Nanobody mutations against a PqqD family peptide modification chaperone

The starting design was a 113-residue nanobody set against a Pseudomonadota PqqD family peptide modification chaperone, possibly a single domain of it. All structures and binding effects described here were computed, not observed.

Target: MEKMTVKISEDVFERLEEDNLKQAEEALAKGMFEVAENLGVLTLIKSGLMTQLNIMGYHIWNKIKESKTVPQLAEEISKDFEVPYETALEDVKVFLKDLIDSGFVIYE

Starting nanobody: EVQLVESGGGVVQPGGSLRLSCVASRITVSSSSMAWYRQTPGNQRDWLATITRRGYTFYADSVKGRFTVSRDNAKNTVYLQMNSLRPEDTALYYCRDEKYDYWGQGTLVTVSS

The predicted pose of the binder on its target:
């Protein structure tokens, strides 16, 4: 099991998409989860690359700011959303791989 | 076609518990987000809880801590465990398939002393 801490890369610029965040929160309040997940609520920019995170990715991103290992992130997601640990671990790994490959997140 | 059949409703005293079931046919409950709603006469349906395809759960503030949504894939069934029931929980309860927007016919819950 991987024990390295993940952290946000240097020189990552964050832009909160406030209108989309409000729409995602409104959709969640109405039980429209697929609608909420299709909204990009946080834009990340680094070295000419740009990507957007949906509401779930934004949740994980904020946890990364707290110096967490991959198992710690998965455990917190599993508890926050009452999902089996192995499911949360798989989803966290996929999320992190995409951001590490793009240079937004690194192992420390 | 897709059918969602709710059951488990009934009459219960305040503070009591009930478990609702939603049995699906012609869809697999793990292939869609499945949700519970309730409705009182003259009002819109209120969202209560959702379990996503990946098993993540979400709750409306009014029921958080009292209601639990879960799923049994082998029985193709979604559940709503309702605890600490209050008179304002009296309503017709529906399950819904978000992907195809199908609704069940509902099961009535009455919380009354």
């Amino acid at each position: 099991m991987e024990k390295m801490t993940v952290k946000i890369s240097e020189d990552v610029f964050e832009r909160l998409e406030e209108d989309n965040l409000k729409q995602a929160e409104e959709a969640l309040a109405k039980g429209m989860f697929e609608v909420a997940e299709n909204l990009g609520v946080l834009t990340l920019i680094k070295s000419g690359l740009m990507t957007q995170l949906n509401i779930m990715g934004y949740h994980i991103w904020n946890k990364i700011k707290e110096s967490k290992t991959v198992p710690q992130l998965a455990e917190e997601i599993s508890k926050d959303f009452e999902v089996p640990y192995e499911t949360a671990l798989e989803d966290v790994k996929v999320f992190l791989k995409d951001l590490i490959d793009s240079g937004f997140v690194i192992y420390e | 076609e897709v059918q969602l059949v709710e059951s488990g409703g009934g009459v219960v005293q305040p503070g009591g518990s009930l478990r609702l079931s939603c049995v699906a046919s012609r869809i697999t409950v793990s292939s869609s987000s499945m949700a519970w709603y309730r409705q009182t006469p003259g009002n819109q349906r209120d969202w209560l809880a959702t379990i996503t395809r990946r098993g993540y759960t979400f709750y409306a503030d009014s029921v958080k801590g009292r209601f639990t949504v879960s799923r049994d894939n082998a029985k193709n069934t979604v559940y709503l465990q309702m605890n600490s029931l209050r008179p304002e929980d009296t309503a017709l309860y529906y399950c819904r398939d978000e992907k195809y927007d199908y609704w069940g016919q509902g099961t009535l819950v009455t919380v009354s002393s």

Numbering runs sequentially along each chain, without antibody conventions. The nanobody's framework residues Y37 and W47, with T50 of CDR2 and E98 of CDR3, lay along the target's helix and loop segment from A29 to E34. CDR2 also covered a patch around target F81, with its Y56 among hydrophobic side chains and its R54 forming salt bridges to target E90 and D91. Every mutation below was made in the nanobody.

1. T57L changed a CDR2 threonine that hydrogen-bonded to the backbone of target F81 and shared a backbone-to-backbone bond with it. Predicted affinity was higher, and the mutant became the current lead. Leucine kept the backbone pairing and rested against target E82, a contact that probably outweighed the lost hydrogen bond.

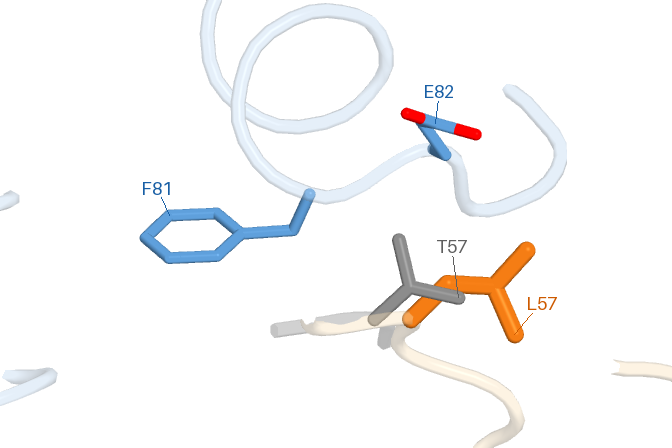
T57L beside target F81 and E82, with the old side chain gray, the new one orange and target residues blue. The close-ups each come from a single predicted structure, whose polar contacts are dashed; the text goes by what most predictions agree on, which may be fewer bonds.

2. S33K put lysine at a CDR1 position with no steady target contact. The mutant scored far below the current lead and could not be placed reliably on the target. A long, charged side chain may not fit there.

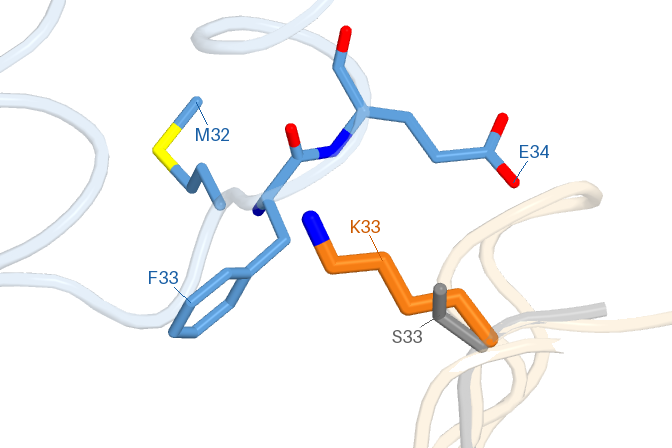
S33K overlaid on the earlier design's pose, with target M32, F33 and E34.

3. Y56F removed the hydroxyl from a CDR2 tyrosine that nestled against target M56, I77, F81, V83 and D91 and hydrogen-bonded to D91. The mutation was predicted to be strongly deleterious, and the binding pose became uncertain. Since the ring remained, the bond to D91 was probably important.

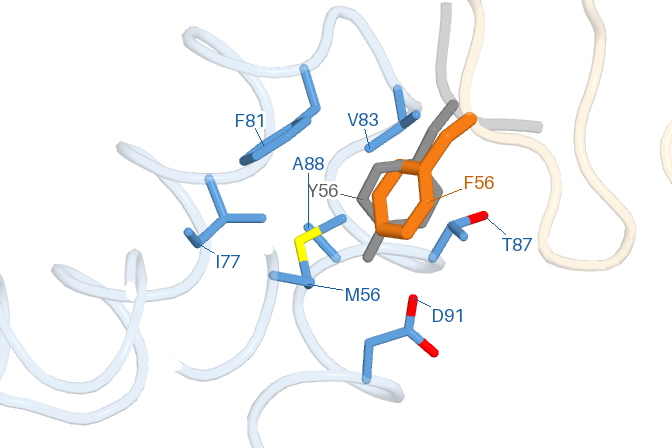
Y56F with target M56, I77, F81, V83, T87, A88 and D91.

4. L57W enlarged the residue that paired with the backbone of target F81 and leaned on E82. The mutant was expected to be a much weaker binder, with no dependable pose. The bulky indole may have disturbed the backbone pairing.

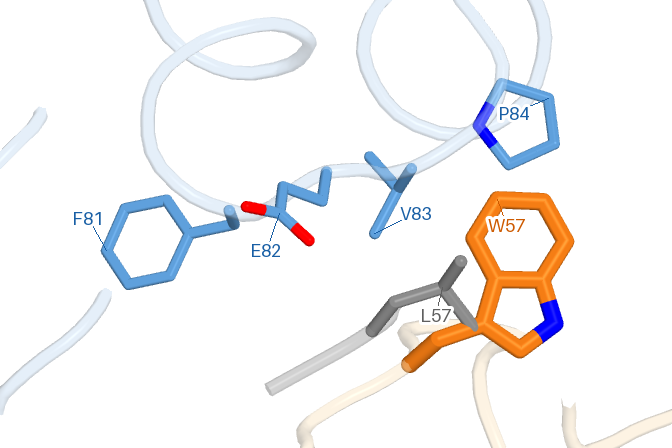
L57W with target F81, E82, V83 and P84.

5. S33T added a methyl group to the CDR1 serine, which had no consistent target partner. The change was predicted to be neutral and was not kept. Threonine only grazed target E34, apparently too lightly to matter.

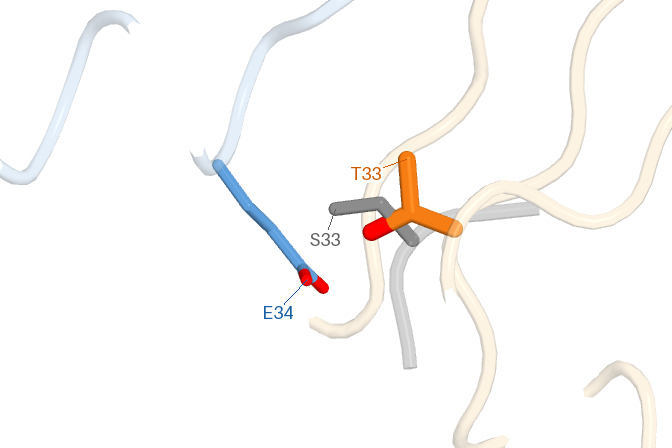
S33T beside target E34.

6. F58S replaced a CDR2 ring that lay against target F33 and F81. Predicted affinity was far lower, and no trustworthy pose emerged. Small, polar serine presumably could not fill the space between those aromatic side chains.

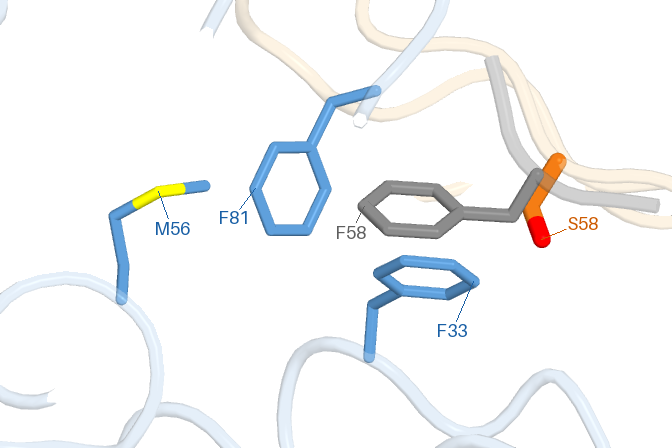
F58S with target F33, M56 and F81.

7. E98D shortened a CDR3 glutamate that touched target F33 and E34 and hydrogen-bonded to their backbone. The mutant scored above the current lead and replaced it. Aspartate kept the backbone bonds, although its charge sat near that of target E34. The shorter side chain may have held those bonds with less strain, but the contacts did not clearly explain the gain.

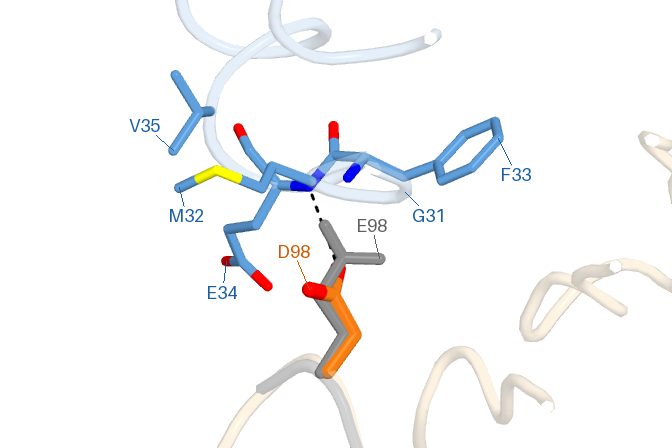
E98D with target G31, M32, F33, E34 and V35.

8. Y56D put an acid in place of the tyrosine that occupied the hydrophobic patch and bonded to target D91. This mutant scored far below the current lead, and its placement was unreliable. Aspartate likely sacrificed the ring's packing while bringing negative charge toward D91.

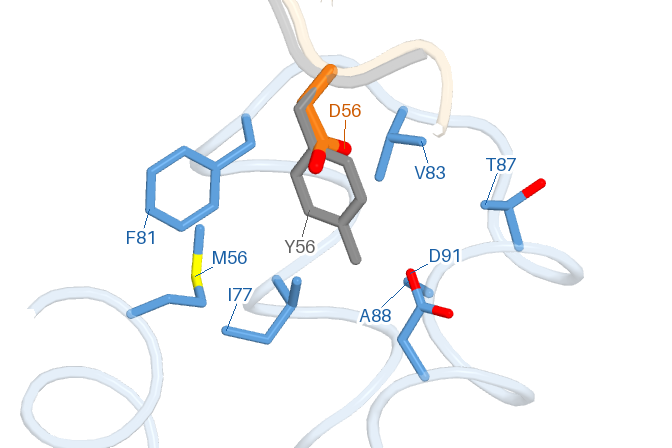
Y56D overlaid on the earlier design's pose, with target M56, I77, F81, V83, T87, A88 and D91.

9. D98T removed the charge near target E34, replacing the aspartate that bonded to the backbone of F33 and E34. Predicted affinity was lower. Threonine hydrogen-bonded to E34 but lost the backbone bonds, which suggested that they mattered more than relieving the repulsion.

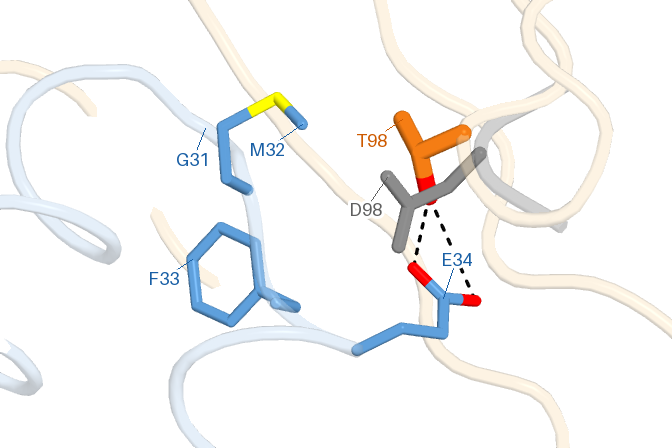
D98T with target G31, M32, F33 and E34.

10. T50F introduced a ring at a CDR2 position that touched target F33. The mutation was predicted to be beneficial and was carried forward. Phenylalanine reached target L28 and G31 as well as F33. Nanobody S33 and T52 gained contact with target F33 while W47 lost it, and nanobody Y37 settled against target K30. Fuller hydrophobic packing probably accounted for the gain.

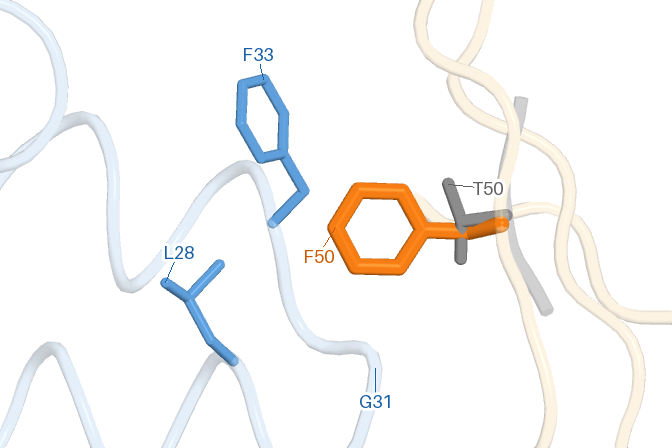
T50F with target L28, G31 and F33.

11. Y56F was tried again, now alongside D98 and F50, with the tyrosine still contacting target M56, I77, F81 and V83 and bonding to D91. The mutant was expected to be a far weaker binder and had no reliable pose. The gains elsewhere apparently could not replace the hydroxyl.

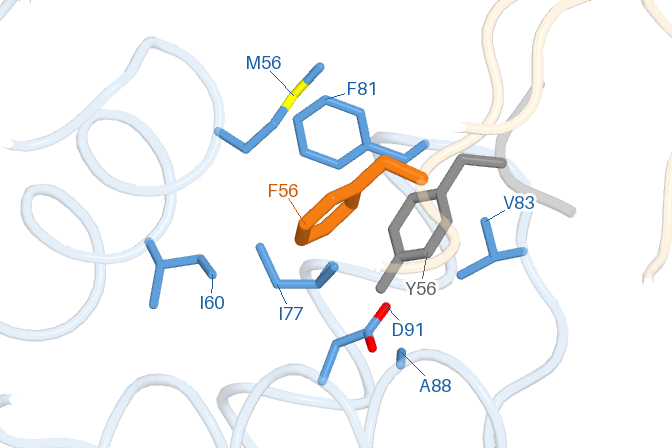
Y56F with target M56, I60, I77, F81, V83, A88 and D91.

12. D98Y exchanged the aspartate, which by then touched target M32 and bonded to the backbone of E34, for a large aromatic residue. It scored far below the current lead, leaving the pose in doubt. Tyrosine probably could not reproduce a compact carboxylate's approach to the backbone.

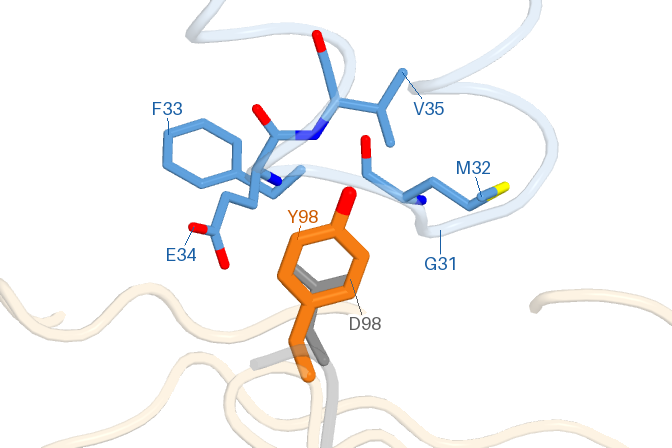
D98Y overlaid on the earlier design's pose, with target G31, M32, F33, E34 and V35.

13. S33K was revisited with the nanobody's serine now resting against target F33. Predicted affinity was much lower, and the complex could not be modelled with confidence. Crowding plausibly outweighed any attraction to nearby target E34.

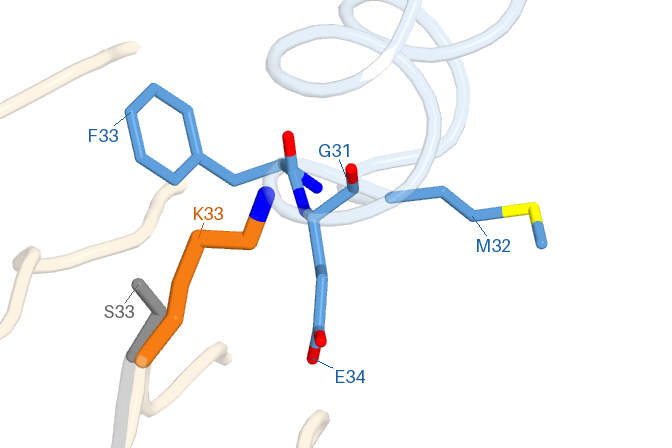
S33K overlaid on the earlier design's pose, with target G31, M32, F33 and E34.

14. Y56M offered a flexible hydrophobic chain in place of the tyrosine lying against target M56, I77, F81 and V83 and bonded to D91. The mutation was predicted to be severely deleterious, with no convincing pose. Hydrophobicity alone again seemed insufficient without a hydrogen bond donor for D91.

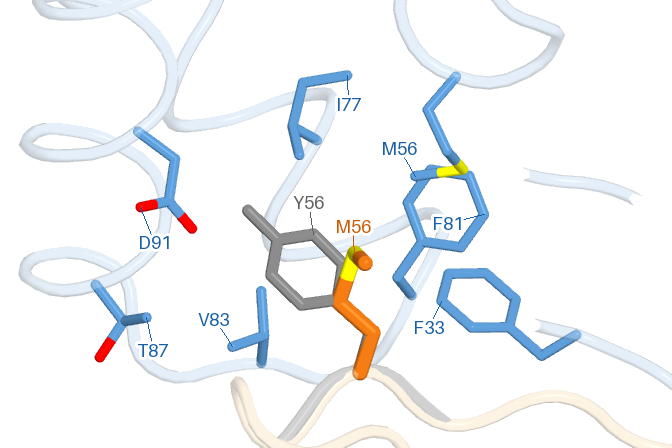
Y56M overlaid on the earlier design's pose, with target F33, M56, I77, F81, V83, T87 and D91.

15. L57V trimmed the leucine that touched target E82 and paired with the backbone of F81. The mutant scored about level with the current lead, so leucine stayed. Valine preserved both interactions, and nanobody Y59 gained contact and a hydrogen bond with E82. Either modest aliphatic side chain appeared adequate.

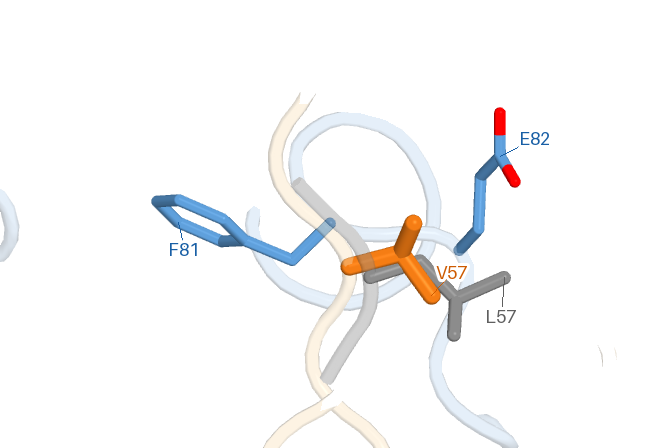
L57V with target F81 and E82.

16. S33W placed tryptophan where the nanobody's serine met target F33. The mutant was expected to be a much weaker binder, and its position on the target was unresolved. Together with the lysine and threonine results, this implied room for only a small residue.

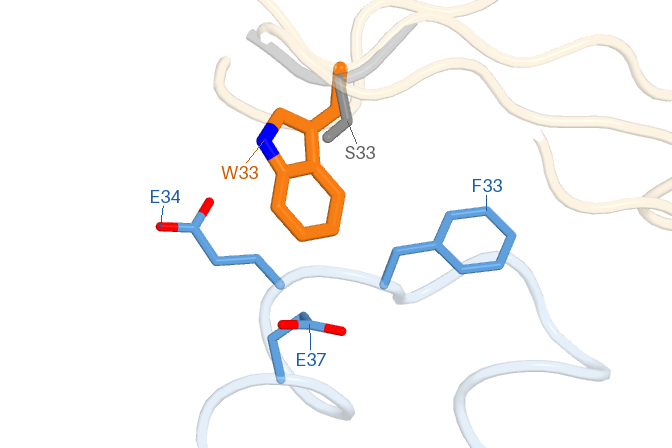
S33W overlaid on the earlier design's pose, with target F33, E34 and E37.

17. Y59K replaced a CDR2 tyrosine that only brushed target E82. Predicted affinity was higher, making this mutant the current lead. Lysine formed a salt bridge with E82, likely turning a marginal contact into a useful attraction.

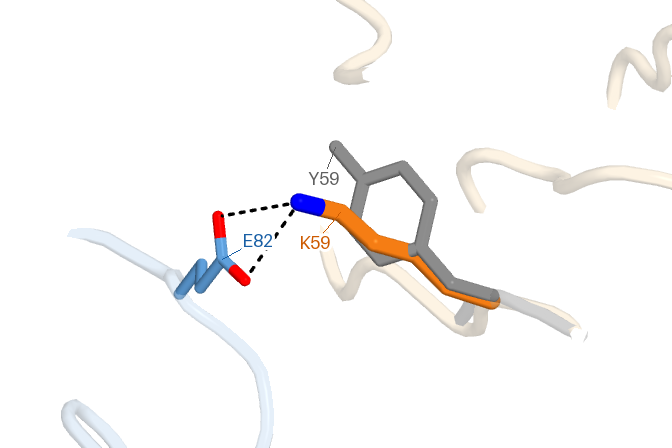
Y59K beside target E82.

18. L57T restored the original threonine where leucine paired with the backbone of target F81 and lay against E82. The mutant scored below the current lead and was set aside. Threonine kept the pairing and added hydrogen bonds to the F81 backbone and to E82, but lost the packing against E82. As in the first mutant, nonpolar contact seemed worth more here than extra hydrogen bonds.

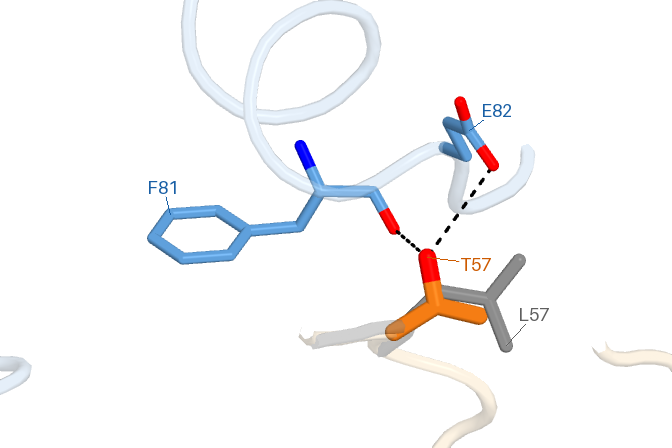
L57T with target F81 and E82.

The best design was mutant 17, carrying T50F, T57L, Y59K and E98D. It scored far above the starting design, and its interface was predicted with confidence.

Final nanobody: EVQLVESGGGVVQPGGSLRLSCVASRITVSSSSMAWYRQTPGNQRDWLAFITRRGYLFKADSVKGRFTVSRDNAKNTVYLQMNSLRPEDTALYYCRDDKYDYWGQGTLVTVSS

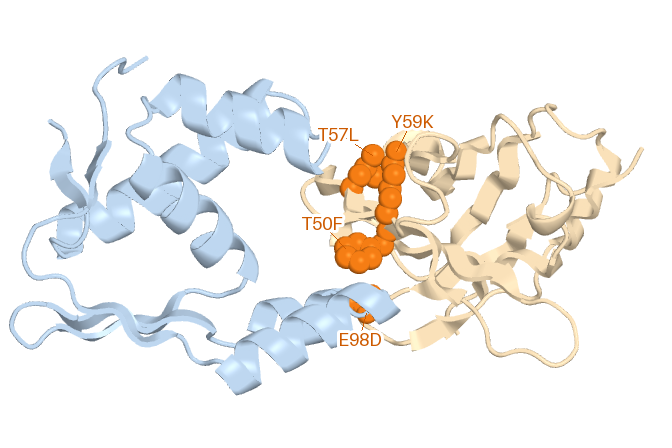
The final complex, with the target pale blue, the nanobody pale orange and side chains that differ from the start as orange spheres.

The predictions favored a nanobody that covered the target's hydrophobic surface around F33 and F81 while meeting its nearby polar groups. Position 56 needed tyrosine, apparently for both its ring and its hydroxyl bond to target D91. Phenylalanine suited position 50, against target L28, G31 and F33, and position 58, against target L28, F33, M56 and F81. Position 57 preferred leucine or valine beside the backbone pairing with target F81, and position 98 preferred aspartate, bonded to the backbone of target F33 and E34.

Positive charge complemented the target's acids, with nanobody K59 meeting E82, R53 meeting E37, and R54 meeting E90 and D91, although only K59 was tested. Nanobody Y37, W47 and R96 contacted the target's A29 to G31 stretch and were also untested. The predictions argued against anything much larger than serine or threonine at nanobody position 33, any tested substitute for Y56, tryptophan or threonine at 57, serine at 58, and tyrosine or threonine at 98.